# Nanobody mutations against phosphoheptose isomerase

The target was bacterial phosphoheptose isomerase, possibly a single domain of it.

Target sequence: MKKTYCFDIDGVVCSNTEGEYQNAIPDNSVILKINKLYHEGHKIILFTARGSVTGIDWKEITKKQMHDWQVNYHELLFGKPFADIYIDDKAINSLDWIKEN

Starting nanobody, numbered sequentially rather than by an antibody scheme: QVQLQESGGGLVQTGGSLRLSCKASGRTFSTLSMAWSRQAPGKQREFVASISSDGGITYYSGSVKGRFTVSRDNAKETVYLQMNDLKPEDSAVYYCAAVEVDDDESGVRQAQYWGRGTQVTVSS

A model of the two together, with the target as the first chain:
């Protein structure tokens, strides 16, 4: 059954740099798994808090990174509220998700 | 702790080639994902290439794809960047990076380590 997956970027698709996004290094295992879901016909949304606190426009750098790292997605969304903890009944921790195979 | 030392930088003519090396020292090289980034004067650091811990997956910046090749030799604890068809815009300090991607003890994925960099200068 086709699903929609919504992924964070920093700490999920790539290393968390605490706002130095140009230093992010792609997580090859996560990207491979995202791309497998995409190939299987699932909808992939990337949803990031980049710039939500500072107001800085990170769209160009982020799009270049997703292209260079060959991340397949249908939507790239900004404006995610920054939070220390996200609580949601549909959420799974990315560390647990990557270990599920 | 992981310590990274780059080598192989230098001056080269446009159209030339260089091979960068990065020797890692620390606990376990085979669990590290390795990457190269670069920084030209007055610009932000930018991603160049990465290679998975087992060597099976590589990514390249669009600006270097088809010209640069990343590889690794786990027995020598070394990652390489073969740079061909060099252009003046490739001139930069090249940094080696390592990311720990499987650390059950800390619960922290993606701890980053950086080298000191090696200068590459491409002349016209």
């Amino acid at each position: 059954m086709k699903k929609t997956y919504c992924f964070d970027i920093d700490g999920v698709v790539c290393s968390n740099t605490e706002g130095e996004y140009q230093n992010a290094i792609p997580d090859n295992s996560v990207i491979l798994k995202i791309n497998k879901l995409y190939h299987e016909g699932h909808k992939i949304i990337l949803f990031t808090a980049r710039g939500s606190v500072t107001g800085i426009d990170w769209k160009e750098i982020t799009k270049k990174q997703m292209h260079d790292w060959q991340v397949n997605y249908h939507e790239l969304l900004f404006g995610k509220p920054f939070a220390d903890i996200y609580i949601d009944d549909k959420a799974i921790n990315s560390l647990d998700w990557i270990k599920e195979n | 702790q992981v310590q990274l030392q780059e080598s192989g930088g230098g001056l080269v003519q446009t159209g030339g080639s260089l091979r960068l090396s990065c020797k890692a020292s620390g606990r376990t090289f085979s669990t590290l994902s390795m990457a190269w980034s670069r920084q030209a004067p007055g610009k932000q650091r930018e991603f160049v290439a990465s290679i998975s811990s087992d060597g099976g997956i590589t990514y390249y910046s669009g600006s270097v794809k088809g010209r640069f090749t990343v590889s690794r030799d786990n027995a020598k604890e070394t990652v390489y960047l073969q740079m061909n068809d060099l252009k003046p815009e490739d001139s930069a300090v090249y940094y080696c990076a390592a990311v720990e991607v499987d650390d059950d003890e800390s619960g922290v994925r993606q701890a980053q380590y950086w080298g000191r960099g090696t200068q590459v200068t491409v002349s016209s």

All structures and binding effects here are computed estimates that only experiments could confirm.

## 1. Ile51Phe + Gly107Tyr

The binder's Ile51 (CDR2) and Gly107 (CDR3) only grazed target Asn28 and Leu95, respectively. After these mutations, predicted affinity was about level with the starting design, which remained the baseline. Neither ring found a steady partner, probably explaining why the extra bulk added nothing.

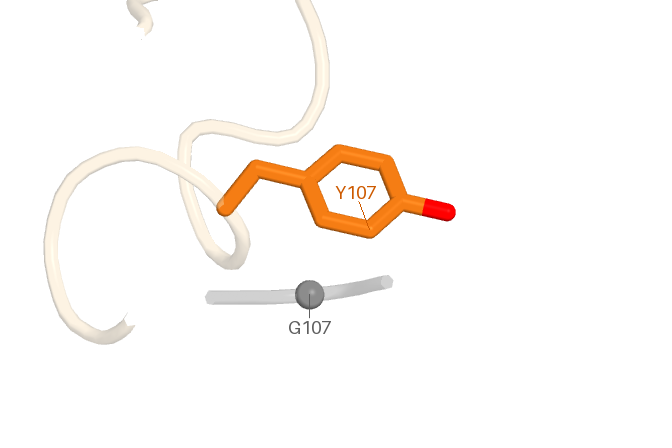
Gly107Tyr, with the old side chain gray and the new orange; target residues, blue in these close-ups, are too distant to appear. Dashes in these pictures mark polar contacts in a single prediction; a bond that most other predictions lack is treated as absent in the text.

## 2. Tyr59Arg

Tyr59 in CDR2 lay against target Pro26, Asn28, Ile31, Trp69 and Gln70. Relative to the baseline, Tyr59Arg sharply lowered predicted affinity. The mutant could not be placed reliably, suggesting that a flexible, charged chain substituted poorly for a ring on this partly hydrophobic patch.

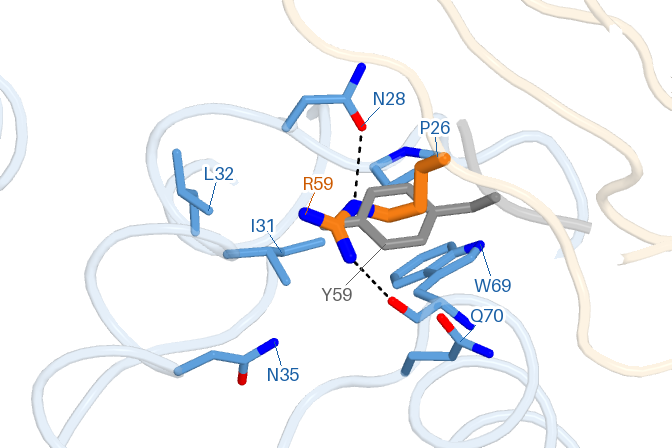
Tyr59Arg with target Pro26, Asn28, Ile31 and Trp69.

## 3. Gln112Val

Gln112 in CDR3 hydrogen-bonded to target Ser15. Gln112Val stabilized the modelled complex and became the baseline. Valine lightly touched target Ser15 and Ile25, while binder Arg109 gained packing against target Ile98. A compact hydrophobic group may have suited the edge of Ile25 better than a polar one.

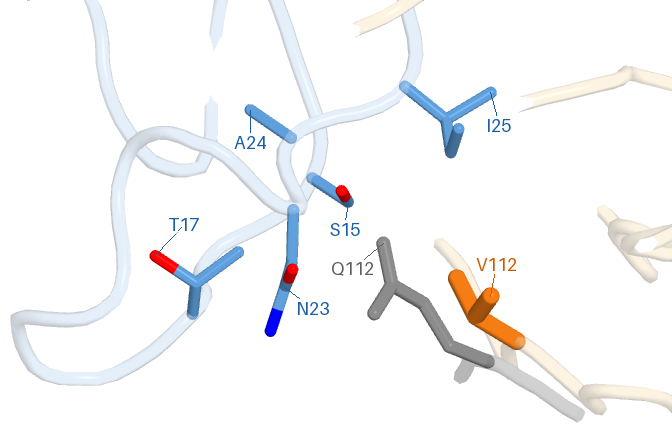
Gln112Val with target Ser15 and Ile25.

## 4. Asp102Tyr

Asp102 in CDR3 had no lasting target contact. Changing it to tyrosine brought a steep decline in predicted binding. No dependable pose emerged, and the contacts did not explain why.

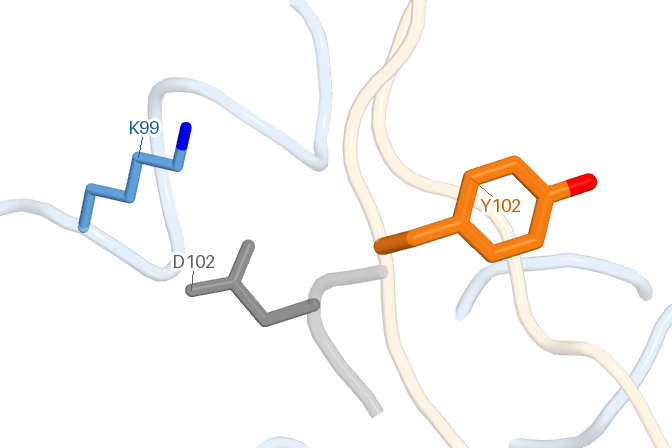
Asp102Tyr, overlaid on the earlier pose, with target Lys99.

## 5. Ser50His + Arg109Lys

Ser50 in CDR2 brushed target Pro26, while Arg109 formed a salt bridge with target Asp27 and packed against Leu95 and Ile98. This mutant was dropped, being predicted to bind far worse. Its placement was uncertain: histidine may have crowded the interface, or lysine, though still positive, may have lacked arginine's reach.

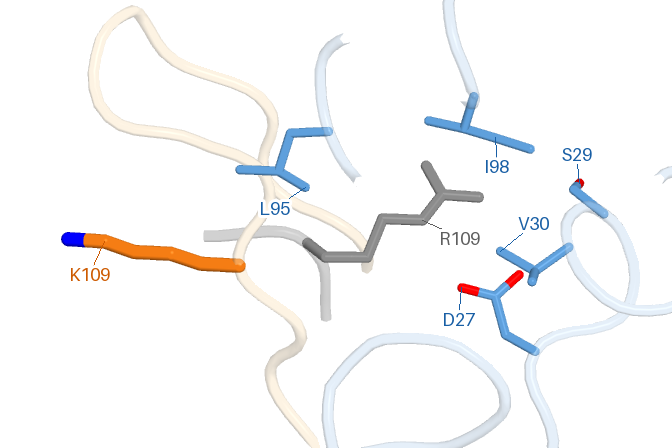
Arg109Lys, overlaid on the earlier pose, with target Asp27, Leu95 and Ile98.

## 6. Tyr59Phe + Gln110His

Tyr59 covered the target's Pro26–Trp69 patch, and Gln110 in CDR3 hydrogen-bonded to the backbone of target Ser15. After both mutations, the binder showed a predicted gain in affinity and became the baseline.

Phe59 kept the patch contacts except Pro26, and His110 skimmed target Gly11, Ser15 and Asp27. Binder Ser50 and the Ile57 backbone gained hydrogen bonds to target Asn28, which may have helped, though neither mutation could be credited alone.

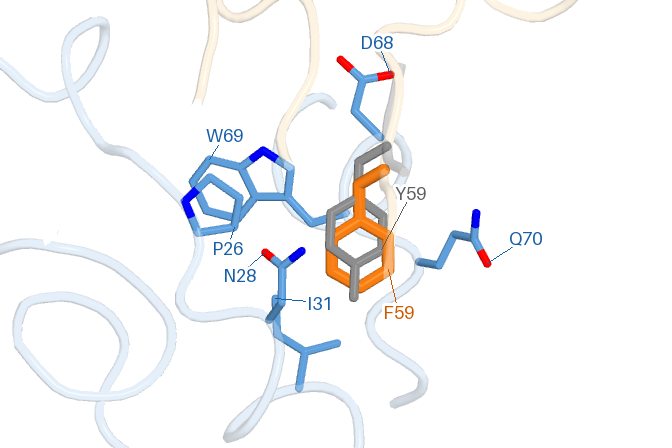
Tyr59Phe with target Asn28, Ile31, Trp69 and Gln70.

## 7. Ser52Thr + Ala97Ser + Asp102Ser + Asp103Ile

Ala97 in CDR3 rested on target Ile25, while Ser52, Asp102 and Asp103 grazed target Asn28, Leu95 and Lys99, respectively. Against the baseline, these mutations greatly reduced predicted affinity and were discarded. No reliable pose remained; a hydroxyl beside hydrophobic Ile25 was one possible cause among several.

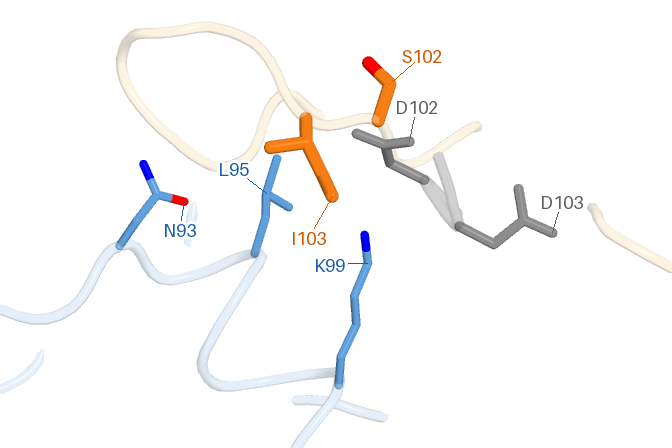
Asp102Ser + Asp103Ile, overlaid on the earlier pose, with target Leu95 and Lys99.

## 8. Ser50Gln + Ile57Gln + Phe59Tyr + Asp103Glu

Ser50, Ile57 and Phe59 surrounded target Asn28, with Ile57 also against target Leu32; Asp103 brushed target Lys99. The mutations strongly destabilized the modelled complex, so the baseline stood. The pose was unresolved, but two long glutamines may have crowded Asn28.

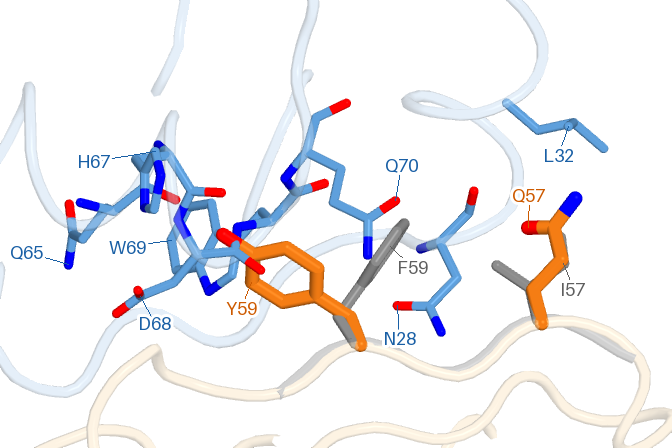
Ile57Gln + Phe59Tyr, overlaid on the earlier pose, with target Asn28, Leu32 and Trp69.

## 9. Ile57Gly + Phe59Tyr + Asp102Tyr + Ala111Lys

Ile57 contacted target Asn28 and Leu32, and Phe59 lay on the Ile31–Trp69 patch. Asp102 grazed target Leu95, and Ala111 in CDR3 had no steady partner. The predicted result was an improvement in binding, and this mutant became the baseline.

Tyr59 regained target Pro26 and hydrogen-bonded to Asn28, while Gly57, Tyr102 and Lys111 made little or no contact. In the framework, Ser37 gained a hydrogen bond to target Asn23, and Gln44 and the Arg45 backbone to target Gln22. Binder Phe47 left target Asp68 and Trp69.

Removing bulk at 57 may have let the nanobody settle toward Gln22, though no mutation was isolated. Tyr102, predicted to be harmful in mutant 4, was tolerated here.

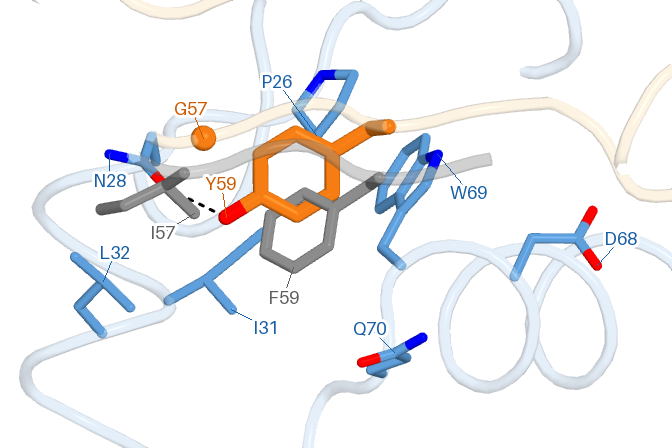
Ile57Gly + Phe59Tyr with target Pro26, Asn28, Leu32 and Trp69.

## 10. Gly57Ile + Tyr102Asp + His110Gln + Val112Ile

Gly57 and Tyr102 sat at the fringe of the interface. His110 packed against target Gly11 and Ser15 and hydrogen-bonded to Asp27, while Val112 rested on target Ile25. Predicted to bind much more weakly, this mutant was dropped. Without a trustworthy pose, the three reversions and the larger residue at 112 all remained suspects.

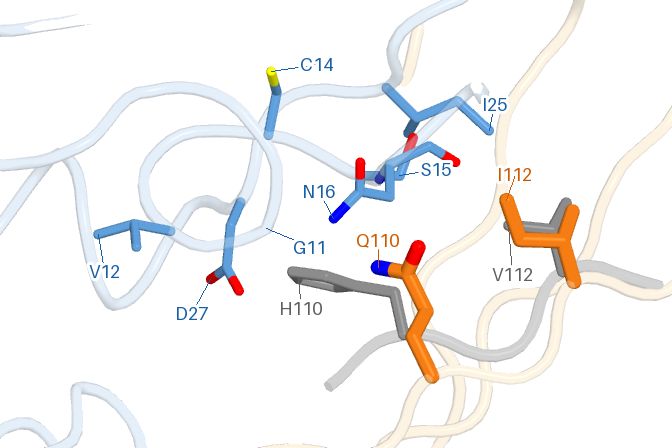
His110Gln + Val112Ile, overlaid on the earlier pose, with target Ser15, Ile25 and Asp27.

## 11. Gly57Pro + Val112Ser

Gly57 grazed target Asn28, and Val112 packed against target Ile25. After these mutations, predicted affinity fell far below the baseline. Pro57 reached target Asn28 and Leu32, and Ser112 hydrogen-bonded to target Ser15. These contacts apparently could not replace the lost Ile25 packing and framework bonds to target Gln22 and Asn23.

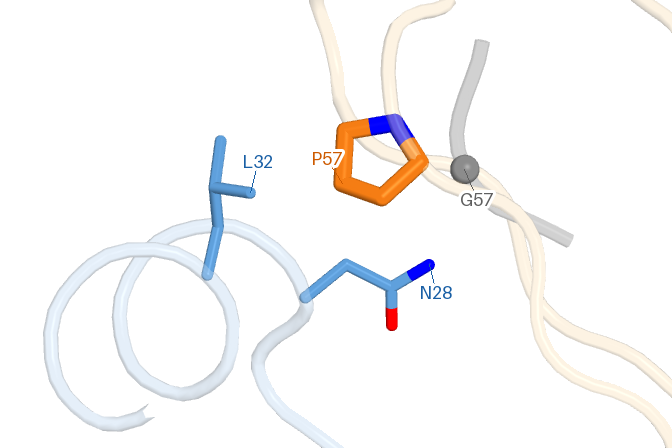
Gly57Pro with target Asn28 and Leu32.

## 12. Ser50Thr + Gly57Ser

Ser50 lightly touched target Ile25 and Pro26, and Gly57 target Asn28. Compared with the baseline, this pair lowered predicted affinity severely. Thr50 packed against target Pro26 and Asn28, and Ser57 still only grazed Asn28. The framework bonds vanished again, suggesting that even small additions here shifted the binder.

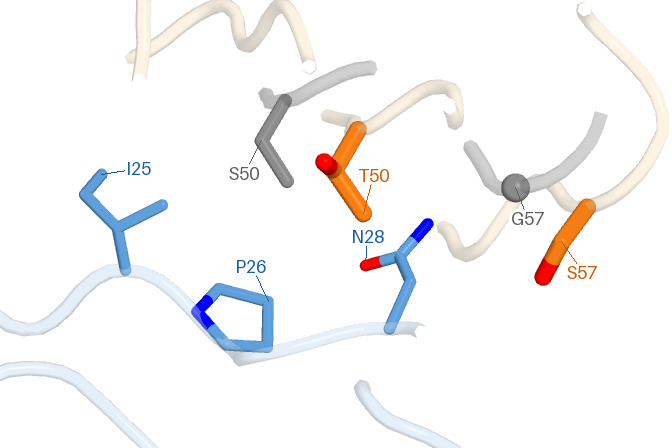
Ser50Thr + Gly57Ser with target Ile25, Pro26 and Asn28.

## 13. Arg109Tyr + His110Gln

Arg109 now only skimmed target Gly11, Ser94 and Leu95, while His110 held its hydrogen bond to target Asp27. The mutations destabilized the modelled complex and were not kept. Tyr109 found no steady partner, and Gln110 retained only target Ser15. Losing the Asp27 bond and the framework bonds probably contributed.

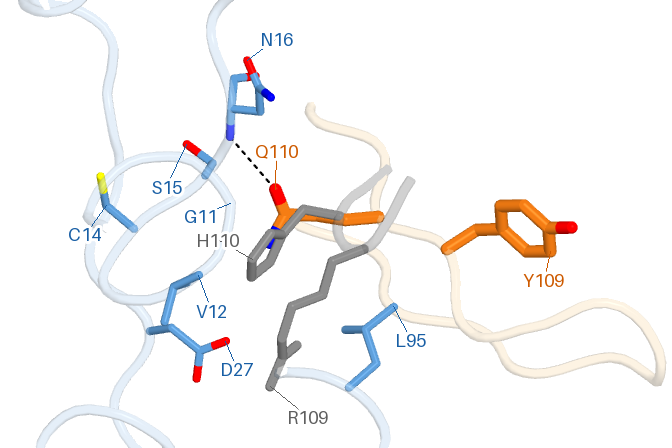
Arg109Tyr + His110Gln with target Gly11, Ser15 and Asp27.

## 14. His110Pro

His110 bridged target Gly11, Ser15 and Asp27. Replacing it with proline gave a decline in predicted binding. Pro110 made no lasting contact, Val112 lost target Ile25, and Arg45 lost its bond to target Gln22. Proline cannot donate a hydrogen bond and may also have distorted CDR3.

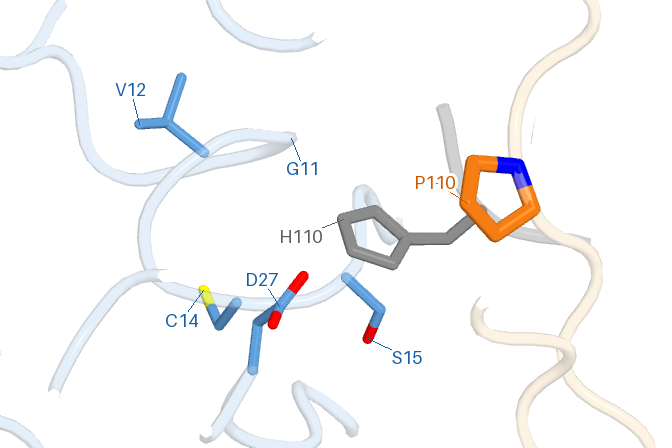
His110Pro with target Gly11, Ser15 and Asp27.

## 15. Ser50Arg + Gly57Ala

Ser50 and Gly57 made only glancing contact with the target's Ile25–Asn28 stretch. This mutant was dropped for far poorer predicted binding. It had no credible pose, plausibly because arginine did not fit, although alanine may have contributed.

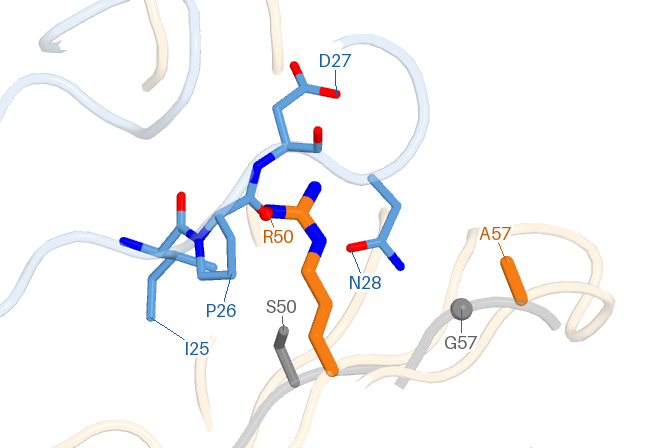
Ser50Arg + Gly57Ala, overlaid on the earlier pose, with target Ile25, Pro26 and Asn28.

## 16. Ser50Asp + Tyr59Leu + Val101Leu + Asp103Ser

Ser50 brushed target Ile25 and Pro26, and Tyr59 hydrogen-bonded to Asn28 from its patch. In CDR3, Val101 grazed target Asp27 and Leu95, and Asp103 packed against Leu95. After these mutations, the binder showed a large predicted loss in affinity, leaving the baseline in place.

Leu59 lost target Ile31 and the Asn28 bond, Asp50 stayed peripheral, and Leu101 and Ser103 loosened contact with target Leu95. The framework bonds also disappeared, so the cause was probably shared.

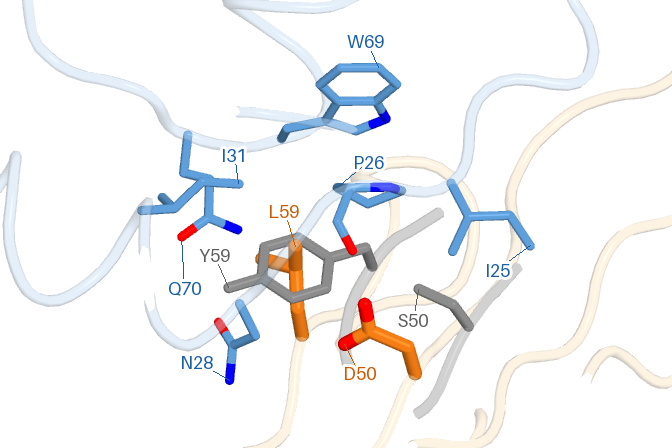
Ser50Asp + Tyr59Leu with target Pro26, Asn28, Ile31 and Trp69.

## 17. Ser52Asn + Gly57Gln + Val99Pro + Arg109Gly

Ser52 packed against target Asn28, which Gly57 grazed. Val99 rested on target Ile25, and Arg109 skimmed target Gly11, Ser94 and Leu95. Measured against the baseline, predicted affinity fell steeply, and the mutant was discarded.

Asn52 and Pro99 kept their partners, Gln57 reached target Leu32, and Gly109 lost contact. Framework Arg45 and Phe47 lost their holds on target Gln22 and Asn23, respectively, perhaps because the altered loops reseated the binder.

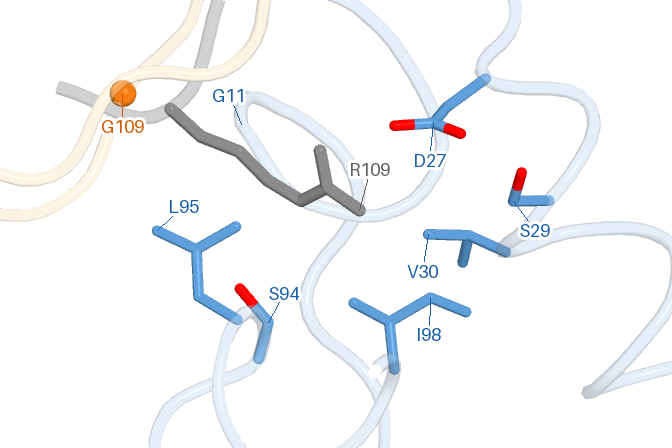
Arg109Gly with target Gly11, Ser94 and Leu95.

## 18. Tyr59Phe

Tyr59 packed against target Pro26, Asn28, Ile31 and Trp69 and hydrogen-bonded to Asn28. Removing its hydroxyl strongly destabilized the modelled complex, so the baseline stood.

Phe59 lost that bond and Pro26, reaching target Leu32 and Gln70 instead, while Ser37 and Arg45 lost their framework bonds. The hydroxyl apparently helped secure this pose. Since mutant 6 had accommodated phenylalanine, its value probably depended on the surrounding residues.

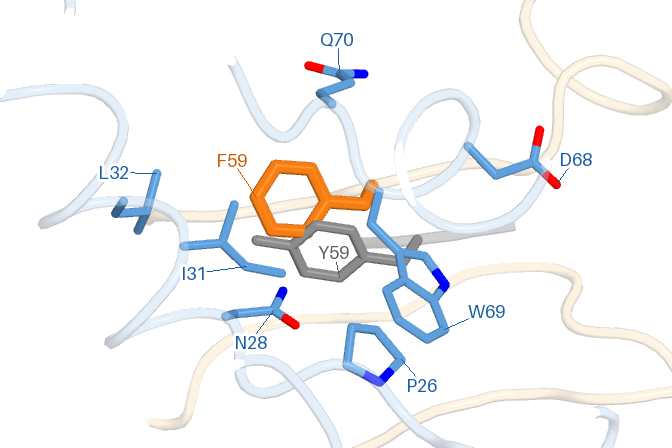
Tyr59Phe with target Pro26, Asn28, Ile31 and Trp69.

## What the predictions favored

Mutant 9 was the best design, with a confidently modelled interface and far better predicted binding than the start. It carried Ile57Gly + Asp102Tyr + Gln110His + Ala111Lys + Gln112Val.

Final sequence: QVQLQESGGGLVQTGGSLRLSCKASGRTFSTLSMAWSRQAPGKQREFVASISSDGGGTYYSGSVKGRFTVSRDNAKETVYLQMNDLKPEDSAVYYCAAVEVYDDESGVRHKVYWGRGTQVTVSS

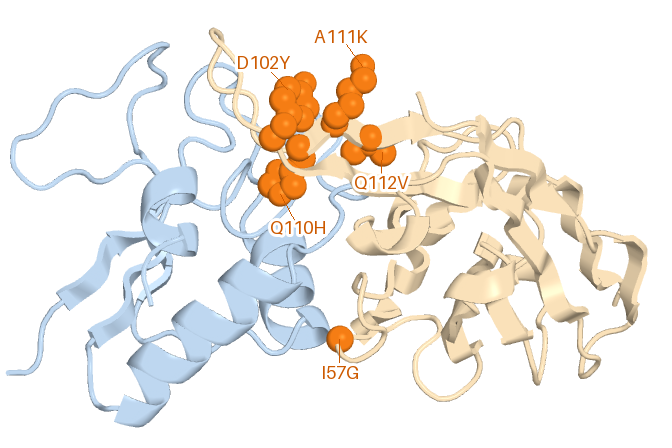
The final complex, with the target pale blue, the binder pale orange and the mutated side chains as orange spheres.

The predictions favored a binder gripping the target's Gln22–Asn28 stretch. At one end, framework Ser37, Gln44 and the Arg45 and Phe47 backbones hydrogen-bonded to target Gln22 and Asn23. In the middle, hydrophobic Ala35, Phe47, Val99 and Val112 covered target Ile25. At the other end, binder position 59 needed an aromatic ring, finally tyrosine with its bond to target Asn28. Alongside, binder position 110 favored histidine, which packed against target Gly11 and Ser15 and bonded to Asp27.

The models also favored keeping binder Ser50 and Gly57 small, although their replacements were only tested in combination. Arginine at 59, proline at 110 and, in the final setting, phenylalanine at 59 were the clearest things to avoid. New CDR2 contacts did not pay off when they came at the cost of the framework's hold on target Gln22 and Asn23.